Engineer: The target is a bacterial AAA family ATPase.

Target sequence: MYQRHFAFTRLPFETLAETDELFESSARREAEARLGHLVELRGIGLLTGEVGSGKTTVCRRVAAQIHPGLHRVHYVSLTTGNVLDVYKEIAWELGLPIERSRATARQAIRSEISRLVTEAKQLPVLVIDEAHHLRNDVLEDLRLLTNFAMDAEQRLCLILVGLTELRRRLAMAMHESLSQRLVVRHHLTGLDRDEVDAYIKHRLRLSGCELPLFEAPAVEALFQSARGLPRQINRIAHYALSAAALQEAKTVNAEHLEQALEELRP

Starting minibinder: QFRIDALGFSAEDKEILMRVLERQFGPSAARRRLSVDEALDKFARNARPAYLDEFAANPDDYTPEELRILRAFRDGVRAWQAAQ

In silico complex, binder last:
């Protein structure tokens, strides 16, 4: 409905942006720089952020930026499971056949990590997304995967990615060994106020609209309600555009934002 | 980058291939978040043809169609890796 009203070439806040169409936020650039440095250090790192902050996108961007001849990136996303379940998922990403025990799975993974470094001359970079779902014993076992030559050699870059509570969990005494091994610890924030305005303009521009369609009070309300999180901005802006179109408005005002927020209340 | 579409598999062939790979390499939770094409592309980029050779060497474990598809995939992976 509102696509015709505003003459958009596509829905500005429901169409996934291509990688080259992504908004260049300061938070994303900083997170990419920090993870790039982590890869250079061959260390263990932590990237946290709220749902919708773009953690996975940052990891994808970093993987695209590092030299593919010198690195091999493996992405694992897990919801639950014991140590063997996690090892099976890692083994799948490494192209290794299934193993039936924790010990044989761990050895197969460690052997492949060593083969990549010594024979293929590639540093494995293991990204564990949704790591806040991992059990405590799994987190500690992942630390052991990085321990080579009596902890004298760095053969694996490990990136733990998860929600904010993962950071608090890793601060607990039971994870002191893992926490002390974190070379990079970074929290991905949402867009700041000026960036929310620029983000909205960016998405509208991709949809063929160069006009300042959202009035300043609407942008402020959107920033306050979405807390700078792009996924939340997209949801609220979509409903606000619908409300404006139903009233045949030329712009989106604060009242349309209020109506959008009422539609999204549980 | 490896593209499974370059091998000319039908959608049914890709589903068969995915089941064959899961039998030998185990199921993957990540597959549930990817299309079949994306999952096969991702697996192929890290695959080792030697393991695929070992599985294909036991033809009684597969239907003729599964074996044809497995061997075609192995050959495609090997060719792509040789070109890198």
């Amino acid at each position: 409905m509102y696509q015709r009203h505003f003459a958009f070439t596509r829905l500005p806040f429901e169409t996934l942006a291509e990688t080259d169409e992504l908004f260049e936020s300061s938070a994303r650039r900083e997170a990419e720089a920090r993870l790039g440095h982590l890869v250079e250090l061959r260390g263990i790192g932590l990237l946290t952020g709220e749902v919708g902050s773009g953690k996975t996108t940052v990891c994808r961007r970093v993987a695209a930026q590092i030299h593919p001849g010198l690195h091999r990136v493996h992405y694992v996303s897990l919801t639950t499971g014991n140590v063997l379940d996690v090892y099976k998922e890692i083994a799948w990403e490494l192209g290794l056949p299934i193993e039936r025990s924790r010990a044989t799975a761990r050895q197969a993974i460690r052997s492949e990590i060593s083969r990549l470094v010594t024979e293929a001359k590639q540093l494995p970079v293991l990204v564990i997304d949704e790591a806040h779902h991992l059990r405590n014993d799994v987190l500690e076992d992942l630390r052991l995967l990085t321990n080579f030559a009596m902890d004298a050699e760095q053969r694996l870059c490990l990136i733990l990615v998860g929600l904010t509570e993962l950071r608090r969990r890793l601060a607990m005494a039971m994870h002191e060994s893992l926490s002390q091994r974190l070379v990079v610890r970074h929290h991905l924030t949402g867009l700041d106020r000026d960036e929310v305005d620029a983000y909205i303009k960016h998405r509208l521009r991709l949809s063929g609209c160069e006009l300042p369609l959202f009035e300043a009070p609407a942008v402020e309300a959107l920033f306050q309600s979405a807390r700078g999180l792009p996924r939340q901005i997209n949801r609220i802006a979509h409903y606000a555009l619908s409300a404006a179109a139903l009233q045949e408005a030329k712009t989106v005002n604060a009242e349309h934002l209020e109506q959008a927020l009422e539609e999204l209340r549980p | 980058q490896f593209r499974i579409d370059a091998l000319g598999f039908s959608a049914e062939d890709k589903e068969i291939l995915m089941r064959v790979l899961e039998r030998q390499f185990g199921p993957s939770a990540a597959r549930r978040r990817l299309s079949v094409d994306e999952a096969l592309d991702k697996f192929a980029r890290n695959a080792r043809p030697a393991y695929l050779d070992e599985f294909a060497a036991n033809p009684d474990d597969y239907t003729p169609e599964e074996l044809r598809i497995l061997r075609a995939f192995r050959d495609g992976v090997r060719a792509w890796q040789a070109a890198q």

Analyst: All structures and binding effects here are computed estimates, untested by experiment.

Engineer: What does Arg71Glu do, in the binder's fifth helix?

Analyst: It is predicted to impair binding. Arg71 has no consistent contact with the target, yet with glutamate the binder cannot be placed reliably. The contacts don't explain this, and the starting design stays.

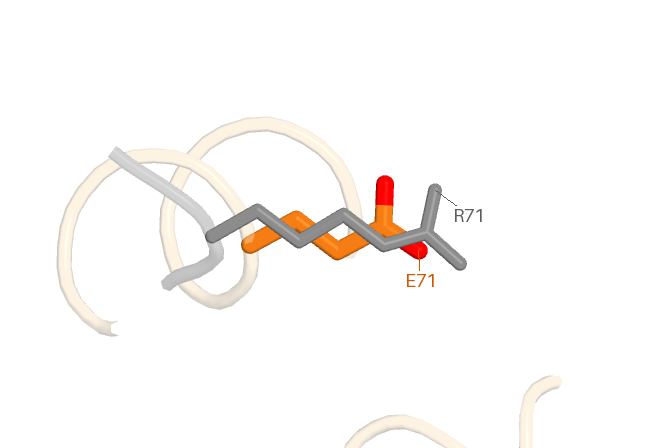
Arg71Glu, with the old side chain gray and the new one orange; target residues, blue in these close-ups, are too distant to appear. The close-ups each come from a single predicted structure, whose polar contacts are dashed; the text follows the consensus of the predictions, so the two can differ.

Engineer: And Arg48Glu, in the loop after the binder's third helix?

Analyst: That change is predicted to destabilize the complex. Arg48 forms a salt bridge with target Glu112 and lies against target Arg115 despite their shared charge. The mutant has no dependable binding position, which suggests that a long, positive side chain suits this spot.

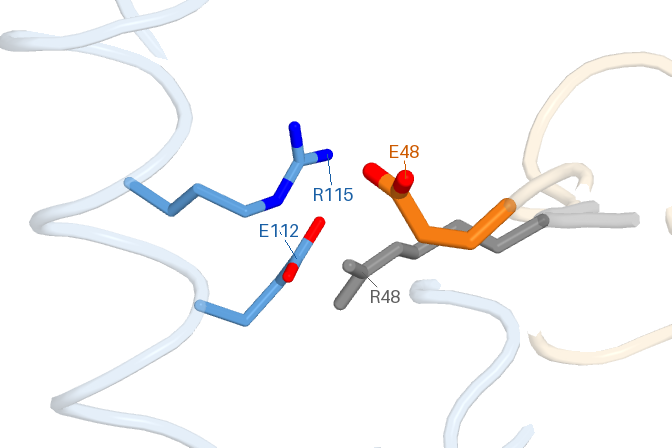
Arg48Glu overlaid on the earlier pose, with target Glu112 and Arg115.

Engineer: What about its neighbor, Ala47Thr?

Analyst: This is predicted to improve binding greatly. Ala47 makes no lasting contact, whereas threonine rests against target Gly95 and hydrogen-bonds to its backbone. Binder Phe43 also reaches Gly95. Glycine leaves its backbone accessible, which probably suits a small hydroxyl-bearing partner.

The gain comes even though binder Arg48 loses its salt bridge to Glu112, and binder Lys42 loses both its packing against target Glu93 and its hydrogen bond to the backbone of target Tyr75. This mutant becomes the best design so far.

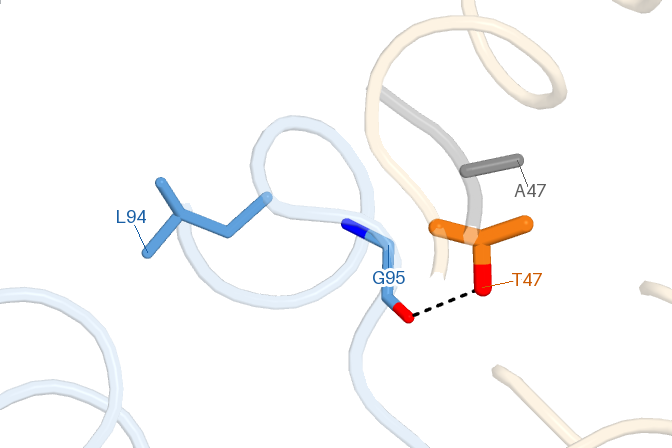
Ala47Thr beside target Leu94 and Gly95.

Engineer: With Thr47 in place, how does Arg48Asn fare?

Analyst: It is predicted to diminish binding sharply. Arg48 lies along target Arg115, but the binder with asparagine adopts another pose, where the new residue meets target Phe223. The shorter, neutral side chain may be unable to hold the loop at its original site.

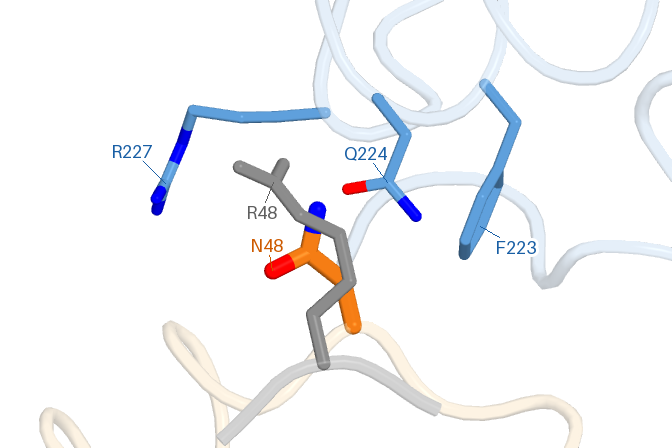
Arg48Asn with the old binder overlaid on the new pose, near target Phe223, Gln224 and Arg227.

Engineer: What happens with Ser28Gly, in the binder's second helix?

Analyst: The change is predicted to stabilize the complex. Ser28 hydrogen-bonds to target Glu89 and sits against target Trp92, while glycine only grazes Trp92. However, binder Arg31 now forms a salt bridge with Glu89 and nestles against it and target Leu78. Removing the serine side chain may let arginine take over as a charged partner for the glutamate. The best design so far now carries Gly28 and Thr47.

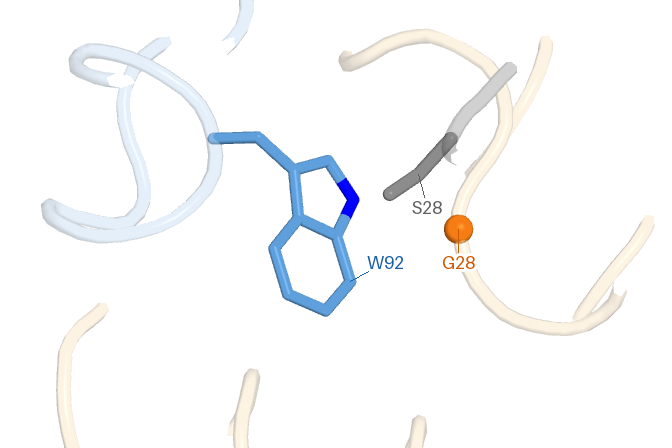
Ser28Gly with the old binder overlaid on the new pose, beside target Trp92.

Engineer: Then what of Arg31Ser, in the same helix?

Analyst: Binding is predicted to be strongly impaired. The salt bridge to target Glu89 goes, along with the packing against Glu89 and Leu78, and serine makes no regular contact in their place. It presumably lacks both the reach and the charge.

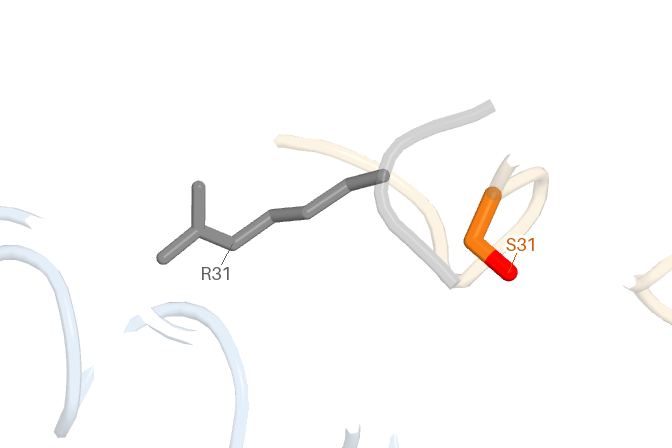
Arg31Ser with the old binder overlaid on the new pose; no target residue is near enough to show.

Engineer: How about Phe55Glu, in the binder's fourth helix?

Analyst: It is predicted to destabilize the complex severely. Phe55 rests on target Pro97, and with glutamate no reliable pose emerges. Aromatic rings pack well against proline, whereas a carboxylate prefers water, so the change likely spoils a nonpolar contact.

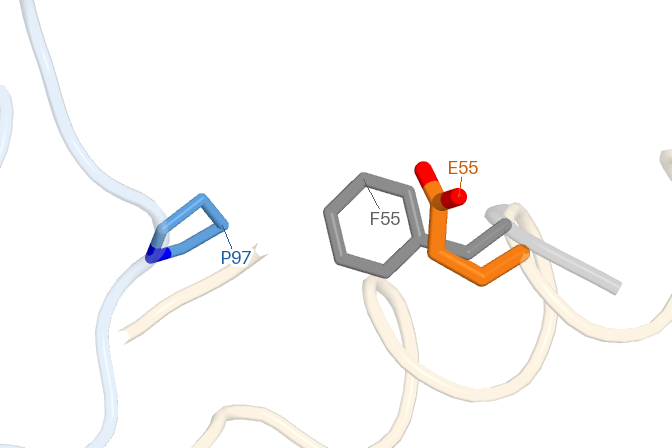
Phe55Glu overlaid on the earlier pose, beside target Pro97.

Engineer: And Tyr51Glu, a turn earlier?

Analyst: This too is predicted to diminish binding greatly. Tyr51 covers target Leu96 and Pro97, and the mutant's placement is uncertain. That target loop appears to need a broad hydrophobic surface against it, which glutamate cannot supply.

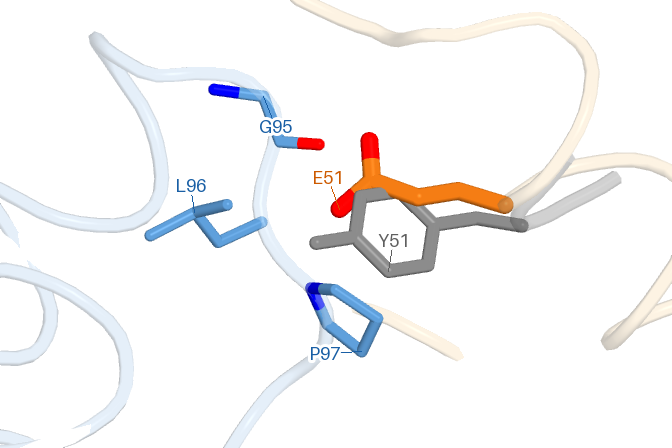
Tyr51Glu overlaid on the earlier pose, with target Gly95, Leu96 and Pro97.

Engineer: Back in the binder's second helix, what does Arg32Ile do?

Analyst: It is predicted to impair binding substantially. In the best design so far, Arg32 forms salt bridges with target Glu89 and Glu93 and lies against Trp92. Isoleucine only brushes Glu89 and Trp92. Binder Phe25 gains contact with Trp92, but binder Lys42 loses it, and binder Arg31 stops packing against Leu78 and Glu89. A hydrophobic side chain apparently cannot make up for the lost charge pairing.

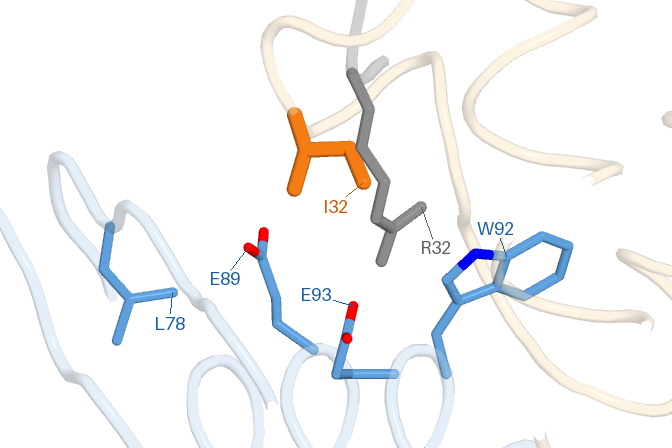
Arg32Ile among target Leu78, Glu89, Trp92 and Glu93.

Engineer: What about an aromatic ring there, Arg32Phe?

Analyst: The complex is predicted to be much destabilized. Phenylalanine keeps none of the arginine's contacts, even with target Trp92. The backbone of binder Ala29 gains a hydrogen bond to target Glu89, but binder Arg31 loses its salt bridge and packing. Position 32 seems to support its neighbor's contacts as well as making its own.

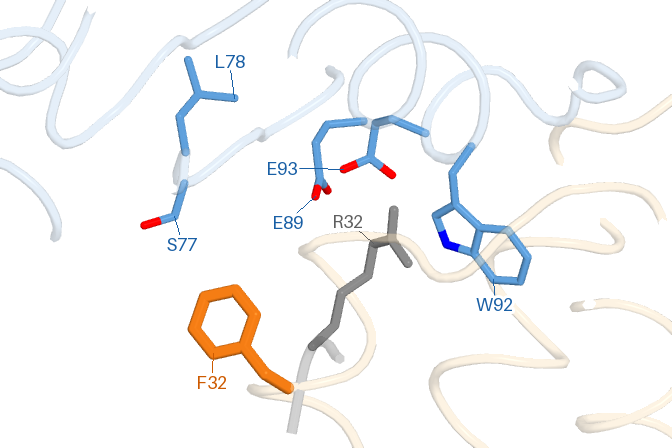
Arg32Phe with target Ser77, Leu78, Glu89, Trp92 and Glu93.

Engineer: How does Pro27Tyr turn out, in the loop before that helix?

Analyst: It is predicted to diminish binding markedly. Both proline and tyrosine merely skim target Trp92, so the contacts offer no explanation. Proline's rigidity may help shape the turn into the helix.

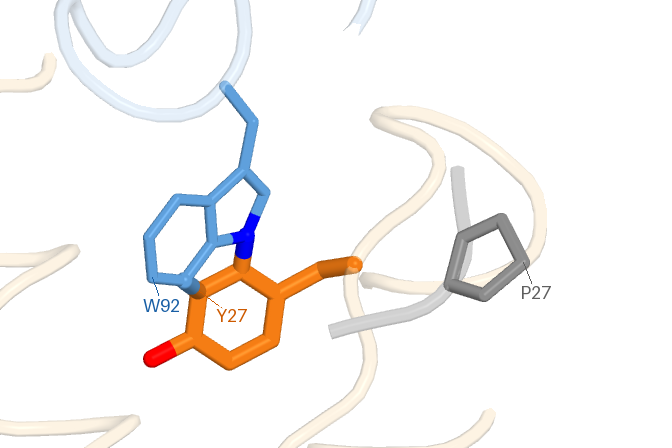
Pro27Tyr near target Trp92.

Engineer: And a polar residue at position 32, Arg32Asn?

Analyst: That is predicted to impair binding heavily. Asparagine gives up the arginine's salt bridges and its contact with target Trp92, and finds no stable partner. Binder Arg31 also leaves target Leu78, and binder Lys42 leaves Trp92. Polarity without length or positive charge seems insufficient.

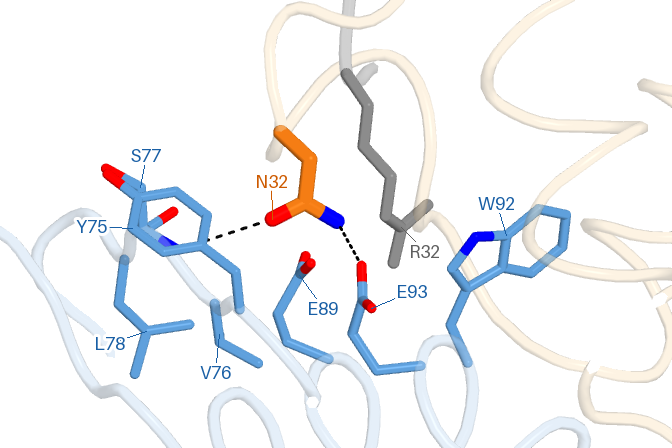
Arg32Asn with target residues including Glu89, Trp92 and Glu93.

Engineer: What does Arg32Tyr give?

Analyst: It is predicted to destabilize the complex considerably. Tyrosine settles against target Val76 instead of engaging Glu89, Glu93 and Trp92, and binder Phe25 gains contact with Trp92 as binder Lys42 loses it. Isoleucine, phenylalanine, asparagine and tyrosine all remove the positive charge beside these glutamates, the likeliest common cause. Arg32 stays.

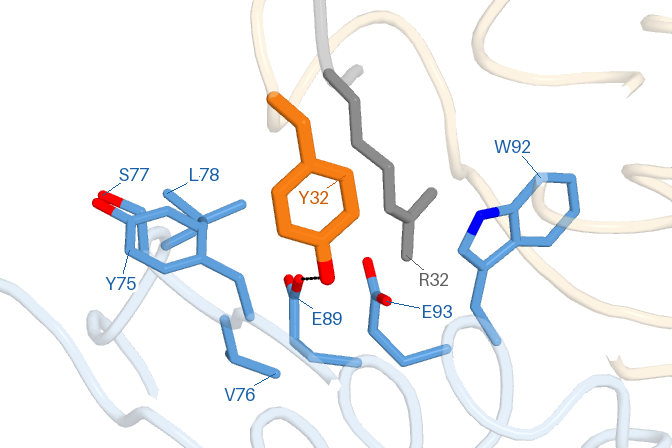
Arg32Tyr with target residues including Val76, Glu89, Trp92 and Glu93.

Engineer: What about Arg45Gln, in the binder's third helix?

Analyst: Binding is predicted to be greatly diminished. Either side chain makes only glancing contact with target Arg72, so the local contacts don't account for it. Elsewhere, binder Arg31 slips off target Leu78 and binder Lys42 off Trp92, so the effect may be indirect.

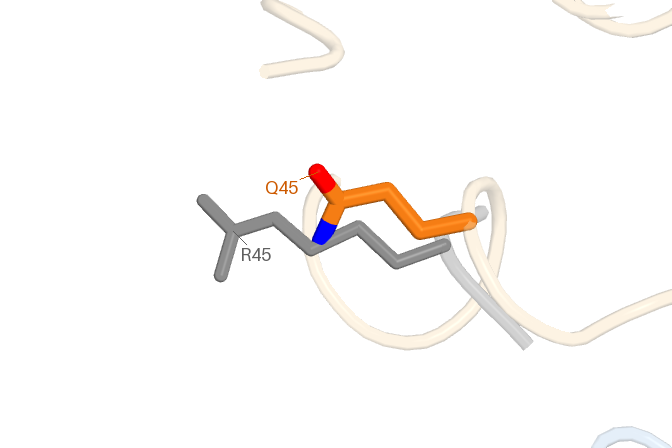
Arg45Gln, with no target residue close enough to draw.

Engineer: And Arg48Gln, back in the binder's loop?

Analyst: This is predicted to impair binding severely. Arg48 lies against target Arg115, and with glutamine the binder has no well-defined position. Glutamate, asparagine and glutamine are all shorter than arginine and lack its positive charge. Its length, flat guanidinium group or charge may matter, but these mutants don't separate them. Relieving the like-charge contact brings no predicted benefit.

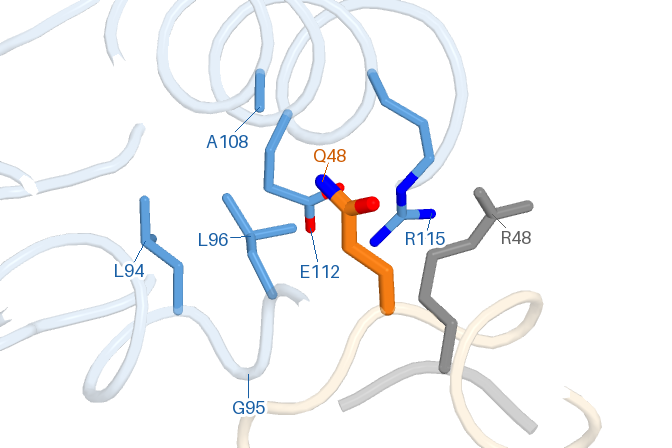
Arg48Gln overlaid on the earlier pose, with target residues including Glu112 and Arg115.

Engineer: What does Phe43Met do, in the binder's third helix?

Analyst: It is predicted to boost binding. Phe43 contacts target Trp92 and Gly95, and methionine keeps only Trp92. Binder Arg32, though, gains a hydrogen bond to the backbone of target Glu89 and packs against Glu93 and Leu78, while binder Arg31 lets go of Leu78. A flexible hydrophobic chain may preserve the tryptophan contact while letting Arg32 seat more closely. Met43 joins Gly28 and Thr47 in the best design so far.

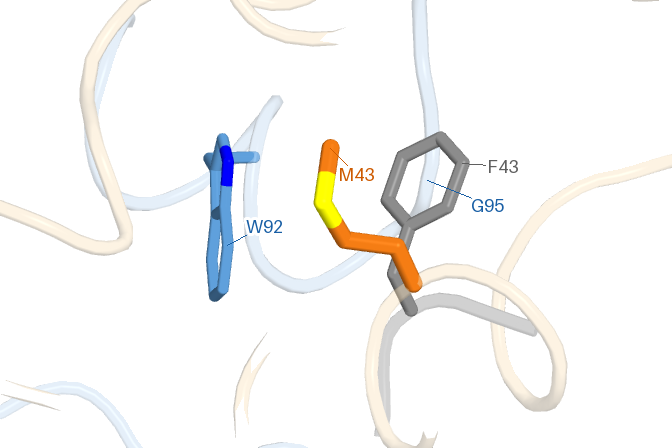
Phe43Met beside target Trp92 and Gly95.

Engineer: And Phe25Leu, in the binder's first helix?

Analyst: The change is predicted to destabilize the complex greatly. Phe25 spans target Gly95, Leu96 and Pro97, and the leucine mutant cannot be positioned with confidence. Leucine is also hydrophobic, so the ring's size and flat shape probably matter.

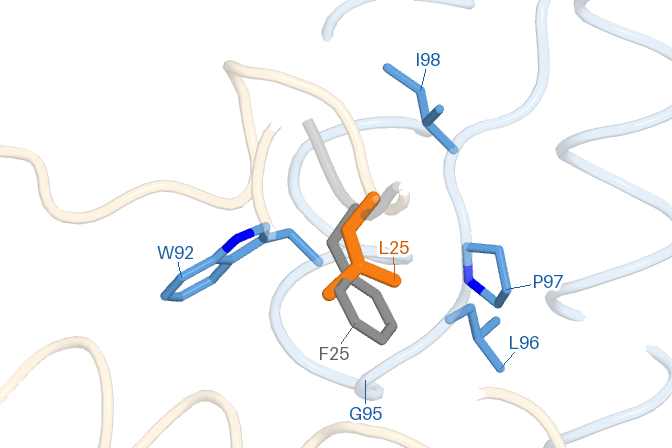
Phe25Leu overlaid on the earlier pose, with target Trp92 and Gly95 through Ile98.

Engineer: Which design comes out best overall?

Analyst: The one combining Ser28Gly, Phe43Met and Ala47Thr. It is predicted to improve binding greatly over the start, and its interface is modeled with confidence.

Final minibinder: QFRIDALGFSAEDKEILMRVLERQFGPGAARRRLSVDEALDKMARNTRPAYLDEFAANPDDYTPEELRILRAFRDGVRAWQAAQ

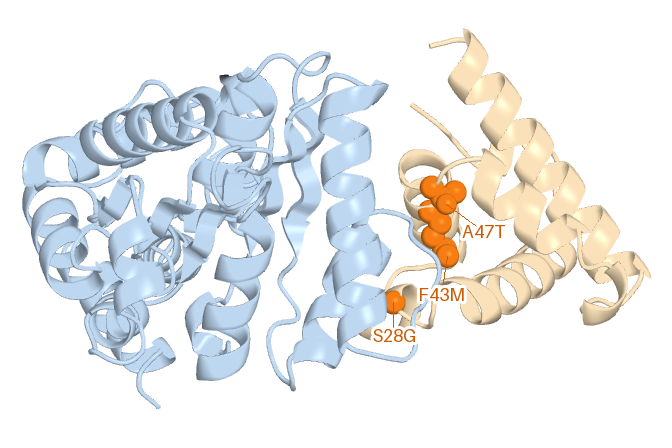
The final complex, with the target pale blue, the binder pale orange and the side chains that differ from the start as orange spheres.

Engineer: What does this target want from a binder?

Analyst: The predictions favor long, positive side chains facing target Glu89 and Glu93, supplied by binder Arg31, Arg32 and Lys42. Binder Arg32, Leu34, Lys42 and Met43 together cover target Trp92, with methionine preferred to phenylalanine at position 43. Glycine at binder position 28 appears to give Arg31 room.

Along the target loop from Gly95 to Pro97, they favor aromatic rings at binder positions 25, 51 and 55. Backbone hydrogen bonds complete the site: binder Thr47 to target Gly95, Asn46 to target Glu93, and Gln24, through its own backbone, to target Ile98. Arginine is preferred at binder position 48, even beside target Arg115.

They argue against glutamate at binder positions 51 and 55, leucine at 25, and shorter or uncharged replacements for Arg31, Arg32 and Arg48. They also favor keeping binder Pro27, Arg45 and Arg71, since little direct contact does not make a position safe to change.